An antibody against a bacterial antitoxin domain

Our target is a protein from the Micrococcaceae that contains an antitoxin Xre/MbcA/ParS toxin-binding domain. The binder is an antibody Fv, with each chain numbered sequentially.

Target sequence: MEDPEPVMRQLVRIFIDDDTYCPGFQFLAGGQLEPTVVDLFHQAMELKIPHNYFTVWMITPSRELGGARPVDVLTESRAPLRRALEALGRAVGAN

Starting heavy and light chains: VH: QVQLVQSGAEVKKPGSSVKVSCKASGGALFLYAISWVRQAPGQGLEWMGGIFLLNGFTNYAQKFQGRVTITADESTSTAYMELSSLRSEDTAVYYCARLHLLSYEFDFWGQGTLVTVSS VL: DIQMTQSPSSLSASVGDRVTITCRASQSVGNGLNWYQQKPGKAPKLLIYASSKLRSGVPSRFSGSGSGTDFTLTISSLQPEDFATYYCQQNKQNPGTFGQGTKVEIK

The site centres on a helix carrying Asn52, Tyr53, Val56 and Trp57, and continues into a loop through Thr60, Pro61 and Arg63. Nearby lie the strand residues Ile14, Ile16 and Tyr21, the loop residue Asp17, and Leu88, Ala91 and Val92 on another helix. All the structures and binding effects here are computed, and however reasonable they look, none has been measured. We compare each variant with the baseline, the best design so far.

We begin in CDR-H1 with heavy F30W, which is predicted to be tolerated, with no real change. Phe30 lies against the target's Asn52 and Tyr53, whereas tryptophan keeps only Tyr53. The larger ring finds no new partner, and the baseline stays.

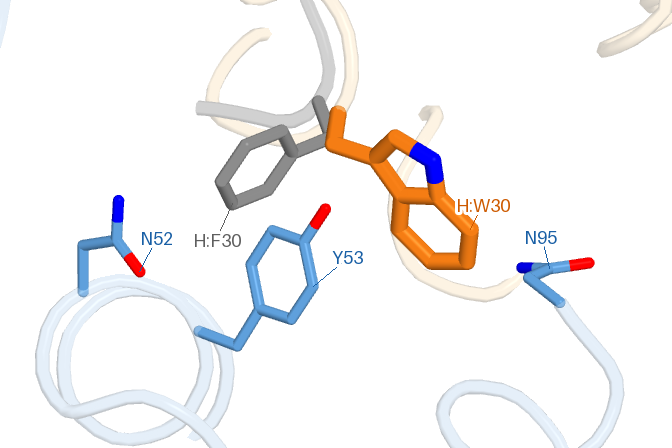
Heavy F30W near the target's Asn52, Tyr53 and Asn95, with the old side chain gray, the new one orange and target residues blue. The close-ups each come from a single predicted structure, whose polar contacts are dashed; a bond that most other predictions lack is treated as absent in the text.

Heavy Y32S, N55D and N59F together are expected to hurt badly. The model cannot place this antibody reliably. In the baseline, heavy Asn55 hydrogen-bonds to the backbone of the target's Pro61, while the other two positions contribute little contact. Aspartate cannot donate such a bond, which is one possible cause among three edits.

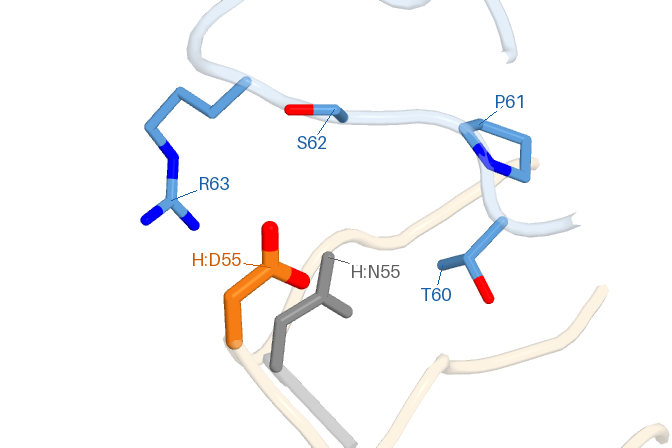
Heavy N55D beside the target's Thr60, Pro61, Ser62 and Arg63.

With heavy F52G, N55Y and L101Y, the antibody is far less likely to bind, by the model. Again no dependable complex emerges. Glycine removes the CDR-H2 ring that covers the target's Thr60 and Pro61, Asn55 loses its amide, and a bulky ring replaces Leu101, which only grazes the target. We cannot divide the blame.

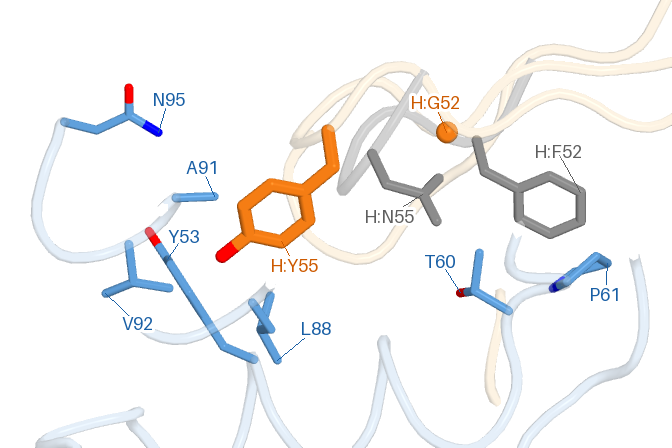
Heavy N55Y and F52G, with target residues including Tyr53, Thr60 and Pro61.

Heavy F52L, on its own, is predicted to be severely damaging. Leucine is still hydrophobic, yet the binding arrangement becomes uncertain. I infer that the target's Thr60 and Pro61 need a broad, flat partner here, as proline often sits well against an aromatic face.

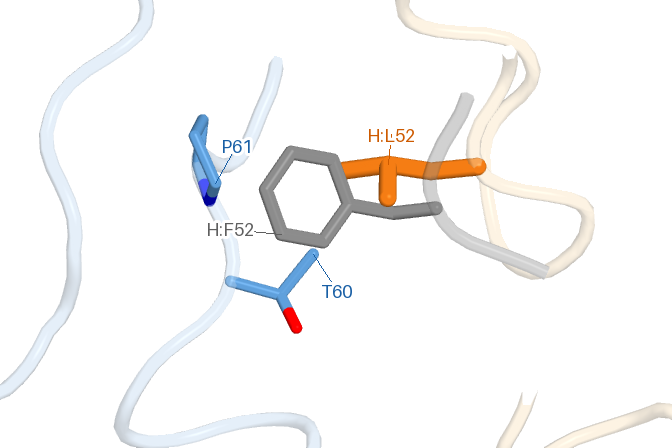
Heavy F52L next to the target's Thr60 and Pro61.

The variant combining heavy Y32F, L54Q and N55S is far inferior by the score, and gives no trustworthy structure. Heavy Leu54 normally nestles among the target's Tyr53, Val56, Trp57 and Leu88. Polar glutamine seems a poor match for that greasy patch, although the shortened side chain at heavy 55 or the lost hydroxyl at 32 may also matter.

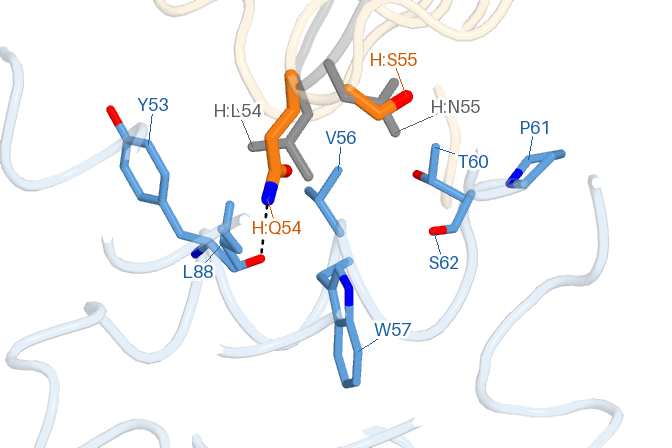
Heavy L54Q and N55S, with target residues including Val56, Trp57, Pro61 and Leu88.

Heavy L31F, in CDR-H1, is expected neither to help nor to hurt. Leucine touches the target's Val56, and phenylalanine adds Ile16 and Asn52. Heavy Phe30 also reaches Val56, and heavy Tyr104 hydrogen-bonds to the target's Arg69. More contacts do not necessarily make a better design, and we keep leucine.

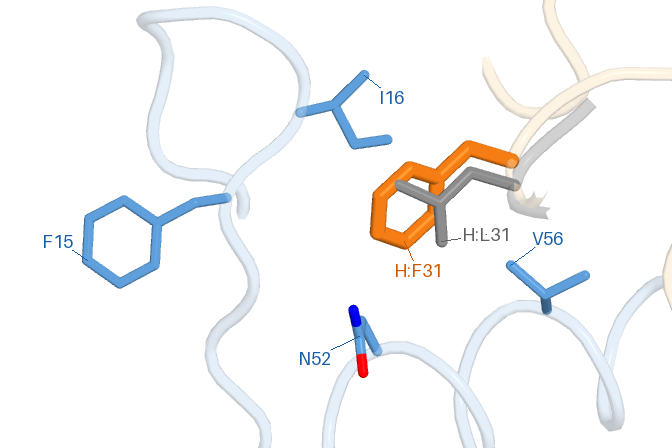
Heavy L31F among the target's Phe15, Ile16, Asn52 and Val56.

Heavy F30L is predicted to be advantageous. The smaller residue gives up the target's Asn52 but holds Tyr53, and its neighbour, heavy Leu31, now meets Tyr53 too. Perhaps removing the ring lets the two leucines settle around that tyrosine. This becomes the baseline.

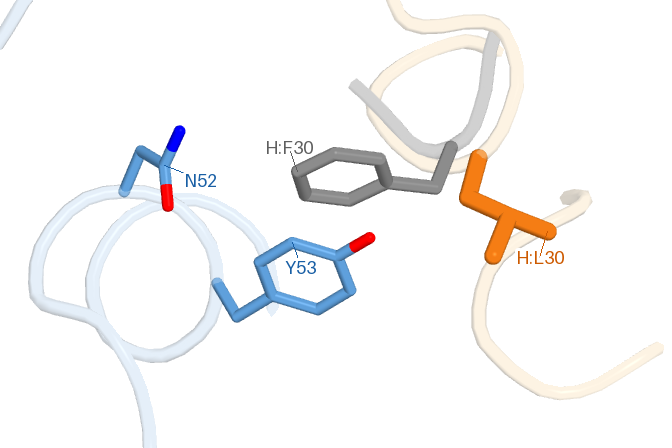
Heavy F30L beside the target's Asn52 and Tyr53.

Next is heavy L54I in CDR-H2, which is superior by the score. Isoleucine retains the target's Val56, Trp57 and Leu88, and exchanges Tyr53 for Thr60. Elsewhere, heavy Leu30 gains Val92, Leu101 gains Val56, and Leu102 trades Tyr21 for Ile14. Heavy Tyr32 and Arg98 lose their hydrogen bond and salt bridge to the target's Asp17. Branching nearer the backbone seems to reseat the antibody, with better nonpolar packing outweighing those losses. We carry it forward.

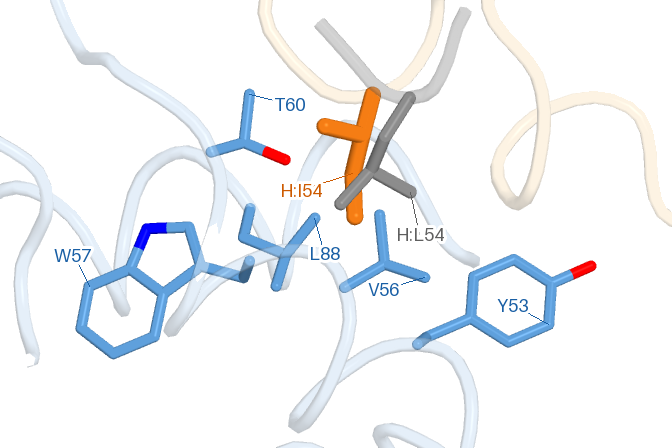
Heavy L54I among the target's Tyr53, Val56, Trp57, Thr60 and Leu88.

Heavy L31R makes binding much less likely, by the model, which no longer settles on a complex. Leu31 by now contacts the target's Asn52, Tyr53 and Val56. Since phenylalanine is tolerated here, the trouble probably lies in burying a charge against an uncharged surface.

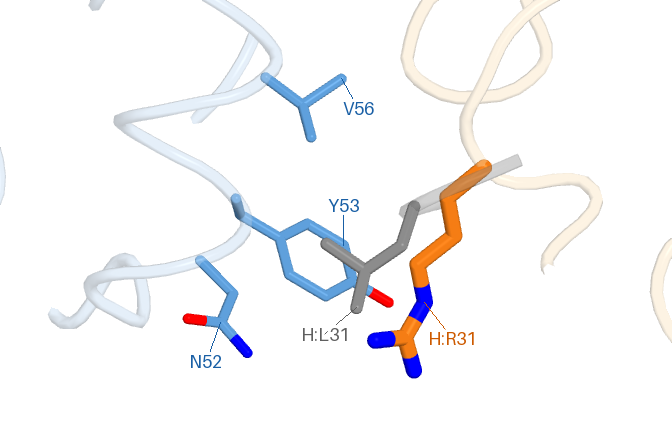
Heavy L31R near the target's Asn52, Tyr53 and Val56.

Heavy I54L, L101N and L102E are predicted to be very damaging as a set, leaving the docking unresolved. Leucine at heavy 54 is compatible with our earlier baselines, so suspicion falls on the two CDR-H3 edits. Leu101 rests on the target's Val56, and Leu102 sits among Ile14, Ile16, Asn52, Thr55 and Val56. An amide and an acid would suit those largely nonpolar surroundings poorly.

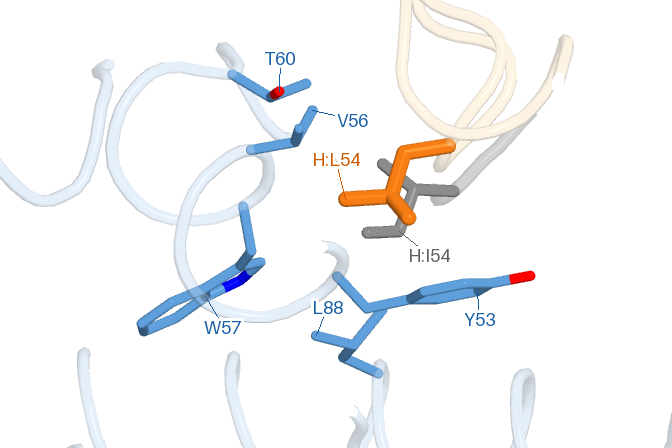
Heavy I54L with the target's Tyr53, Val56, Trp57, Thr60 and Leu88.

Heavy L102V is expected to hurt. Valine touches only the target's Ile16 and Tyr21, apparently too short to bridge strand and helix. Heavy Leu30 loses Val92, and Leu101 loses Val56. The bonds from heavy Tyr32 and Arg98 to Asp17 return, and heavy His100 meets Ile16, but these do not compensate. Leucine stays.

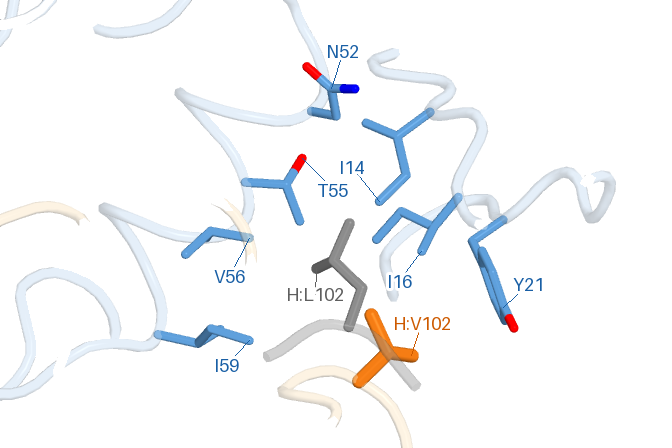
Heavy L102V with target residues including Ile14, Ile16, Tyr21 and Val56.

With heavy F52Y, the antibody is more likely to bind, by the model. Tyrosine covers the target's Thr60 and Pro61 just as phenylalanine does, which fits the need for an aromatic face. The contacts do not explain what the hydroxyl adds. Tyr52 joins the baseline.

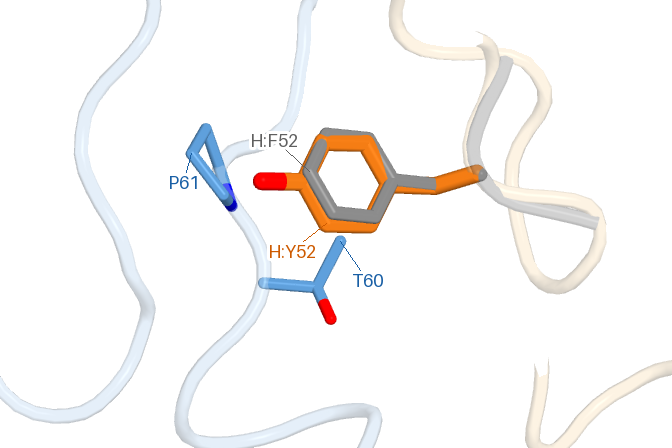
Heavy F52Y against the target's Thr60 and Pro61.

Heavy L31I, L102I and Y104T give a variant that is inferior by the score. Ile31 keeps the same partners, Ile102 loses the target's Asn52, and Thr104 gives up tyrosine's faint contact with Ile59. Light Tyr49 gains a hydrogen bond to the target's Asp17. As with valine, early branching may fit heavy 102 poorly, but that edit is not isolated.

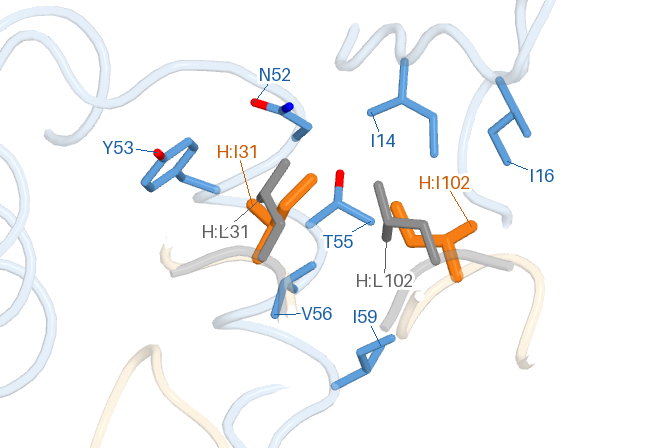
Heavy L102I and L31I, with target residues including Ile14, Ile16, Asn52 and Val56.

Light N31S, in CDR-L1, is predicted to be tolerated and leaves us about level. Neither side chain has a lasting contact with the target. The bond from light Tyr49 to the target's Asp17 appears again without evident benefit, and we do not keep the edit.

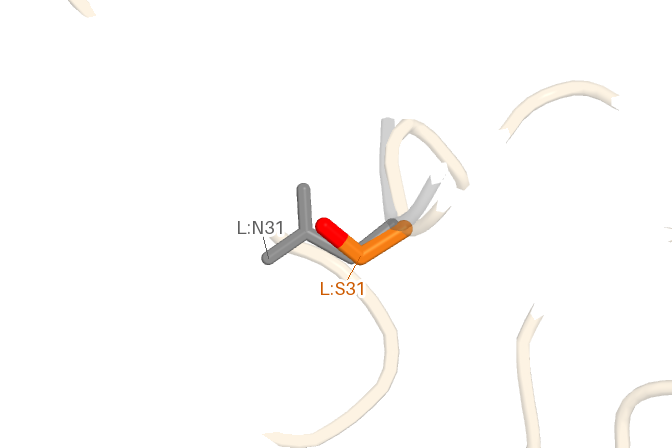
Light N31S, with no target residue close enough to be drawn.

Heavy F57D, in CDR-H2, is expected to hurt. Phenylalanine spreads across the target's Pro61, Ser62, Arg63 and Gly67. Aspartate keeps only Ser62 and Arg63, and its new hydrogen bond goes to the backbone of Arg63, with no salt bridge. Covering this loop seems worth more than that bond.

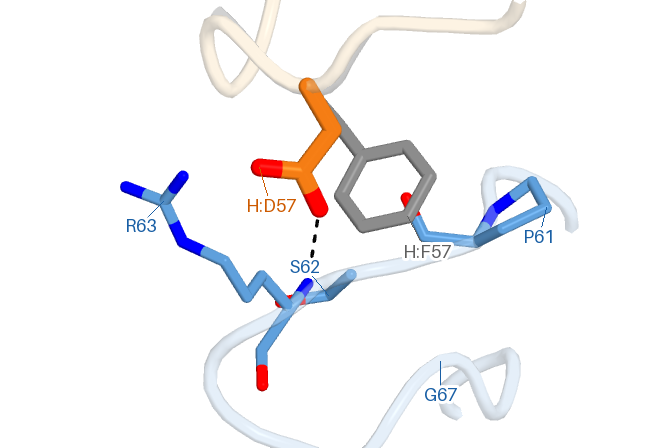
Heavy F57D along the target's Pro61, Ser62, Arg63 and Gly67.

Heavy F57Y, Y104M and E105R are together predicted to be advantageous. Tyr57 preserves the ring's contacts along the target loop, while Met104 makes no stable contact. Arg105 replaces an unengaged glutamate and forms a salt bridge with the target's Asp17, and heavy His100 gains Ile16. The charge reversal is an attractive explanation, though untested alone. All three enter the baseline.

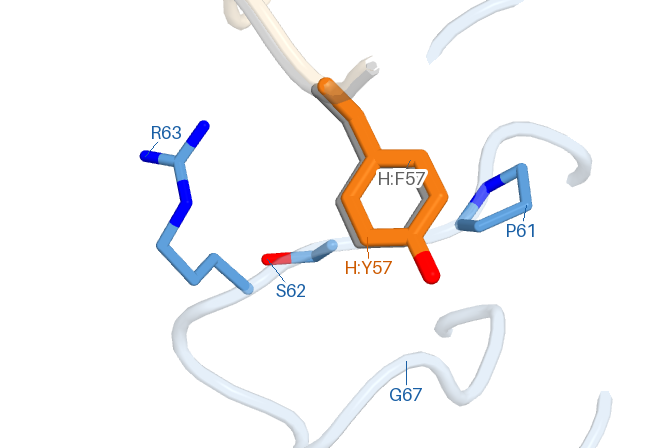
Heavy F57Y along the target's Pro61, Ser62, Arg63 and Gly67.

The combination of heavy L30Y, Y57R and R105H is much inferior by the score. Tyr30 adds the target's Leu88 to leucine's partners, Tyr53, Ala91 and Val92. But Arg57 retains only Pro61, and His105 lacks the salt bridge to Asp17. Heavy Leu31 also loses Val56, and His100 loses Ile16. Several parts of the interface erode at once, so no single cause stands out.

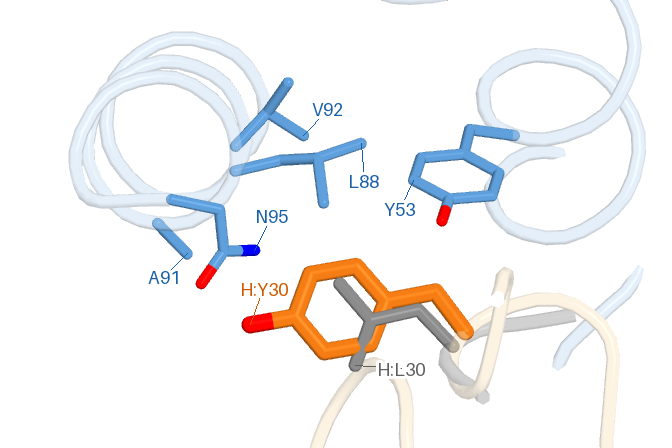
Heavy L30Y with target residues including Tyr53, Leu88, Ala91 and Val92.

Heavy L30F and N55R with light Y49V are expected to hurt greatly. Phe30 keeps leucine's partners. Arg55 gives up the backbone bond to the target's Pro61 and gains a salt bridge with Glu64, but sits close to the like charge of Arg63. In the light framework, Val49 cannot make tyrosine's hydrogen bond to the target's Asp17, and heavy His100 loses Ile16. Repulsion and lost bonds may both contribute, and the baseline stands.

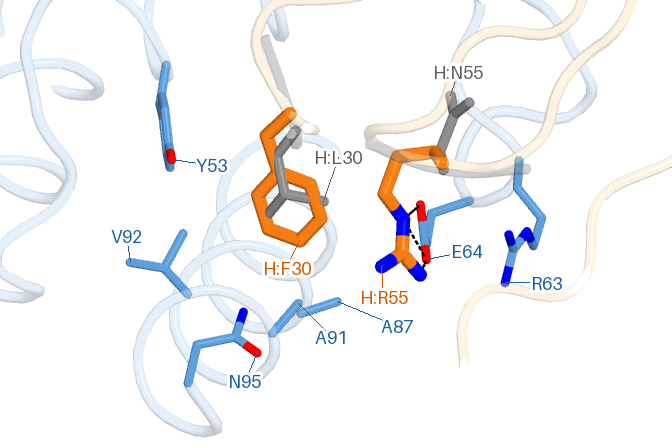
Heavy L30F and N55R, with target residues including Tyr53, Arg63, Glu64 and Val92.

The best design therefore carries heavy F30L, F52Y, L54I, F57Y, Y104M and E105R, with the light chain unchanged. By the model, it is far more likely to bind than the starting antibody, and its interface is predicted with confidence.

Final sequences: VH: QVQLVQSGAEVKKPGSSVKVSCKASGGALLLYAISWVRQAPGQGLEWMGGIYLINGYTNYAQKFQGRVTITADESTSTAYMELSSLRSEDTAVYYCARLHLLSMRFDFWGQGTLVTVSS VL: DIQMTQSPSSLSASVGDRVTITCRASQSVGNGLNWYQQKPGKAPKLLIYASSKLRSGVPSRFSGSGSGTDFTLTISSLQPEDFATYYCQQNKQNPGTFGQGTKVEIK

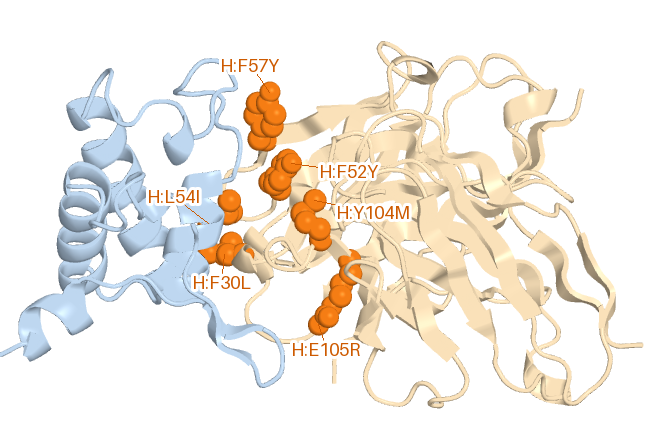
The final complex, with the target pale blue, the binder pale orange and the side chains that differ from the start as orange spheres.

So what does this target want? The predictions favor hydrophobic side chains of the right shape along its central helix: leucines at heavy 30 and 31 around Tyr53, isoleucine at heavy 54 against Val56, Trp57 and Leu88, and leucine at heavy 102 reaching across to Ile14 and Ile16. Over the Pro61 loop they favor aromatic rings, with tyrosine preferred at heavy 52 and either ring workable at 57. Heavy Asn55 looks worth keeping for its backbone bond, although it is only ever replaced alongside other edits.

At the edge, the favored design meets the target's Asp17 with heavy Arg105 and light Tyr49, and Tyr21 with light Lys53, though the separate value of these bonds is unknown. The predictions argue against charge in the hydrophobic patch, against removing either CDR-H2 ring, against shortening heavy 102, and against trading close nonpolar packing for an extra polar bond.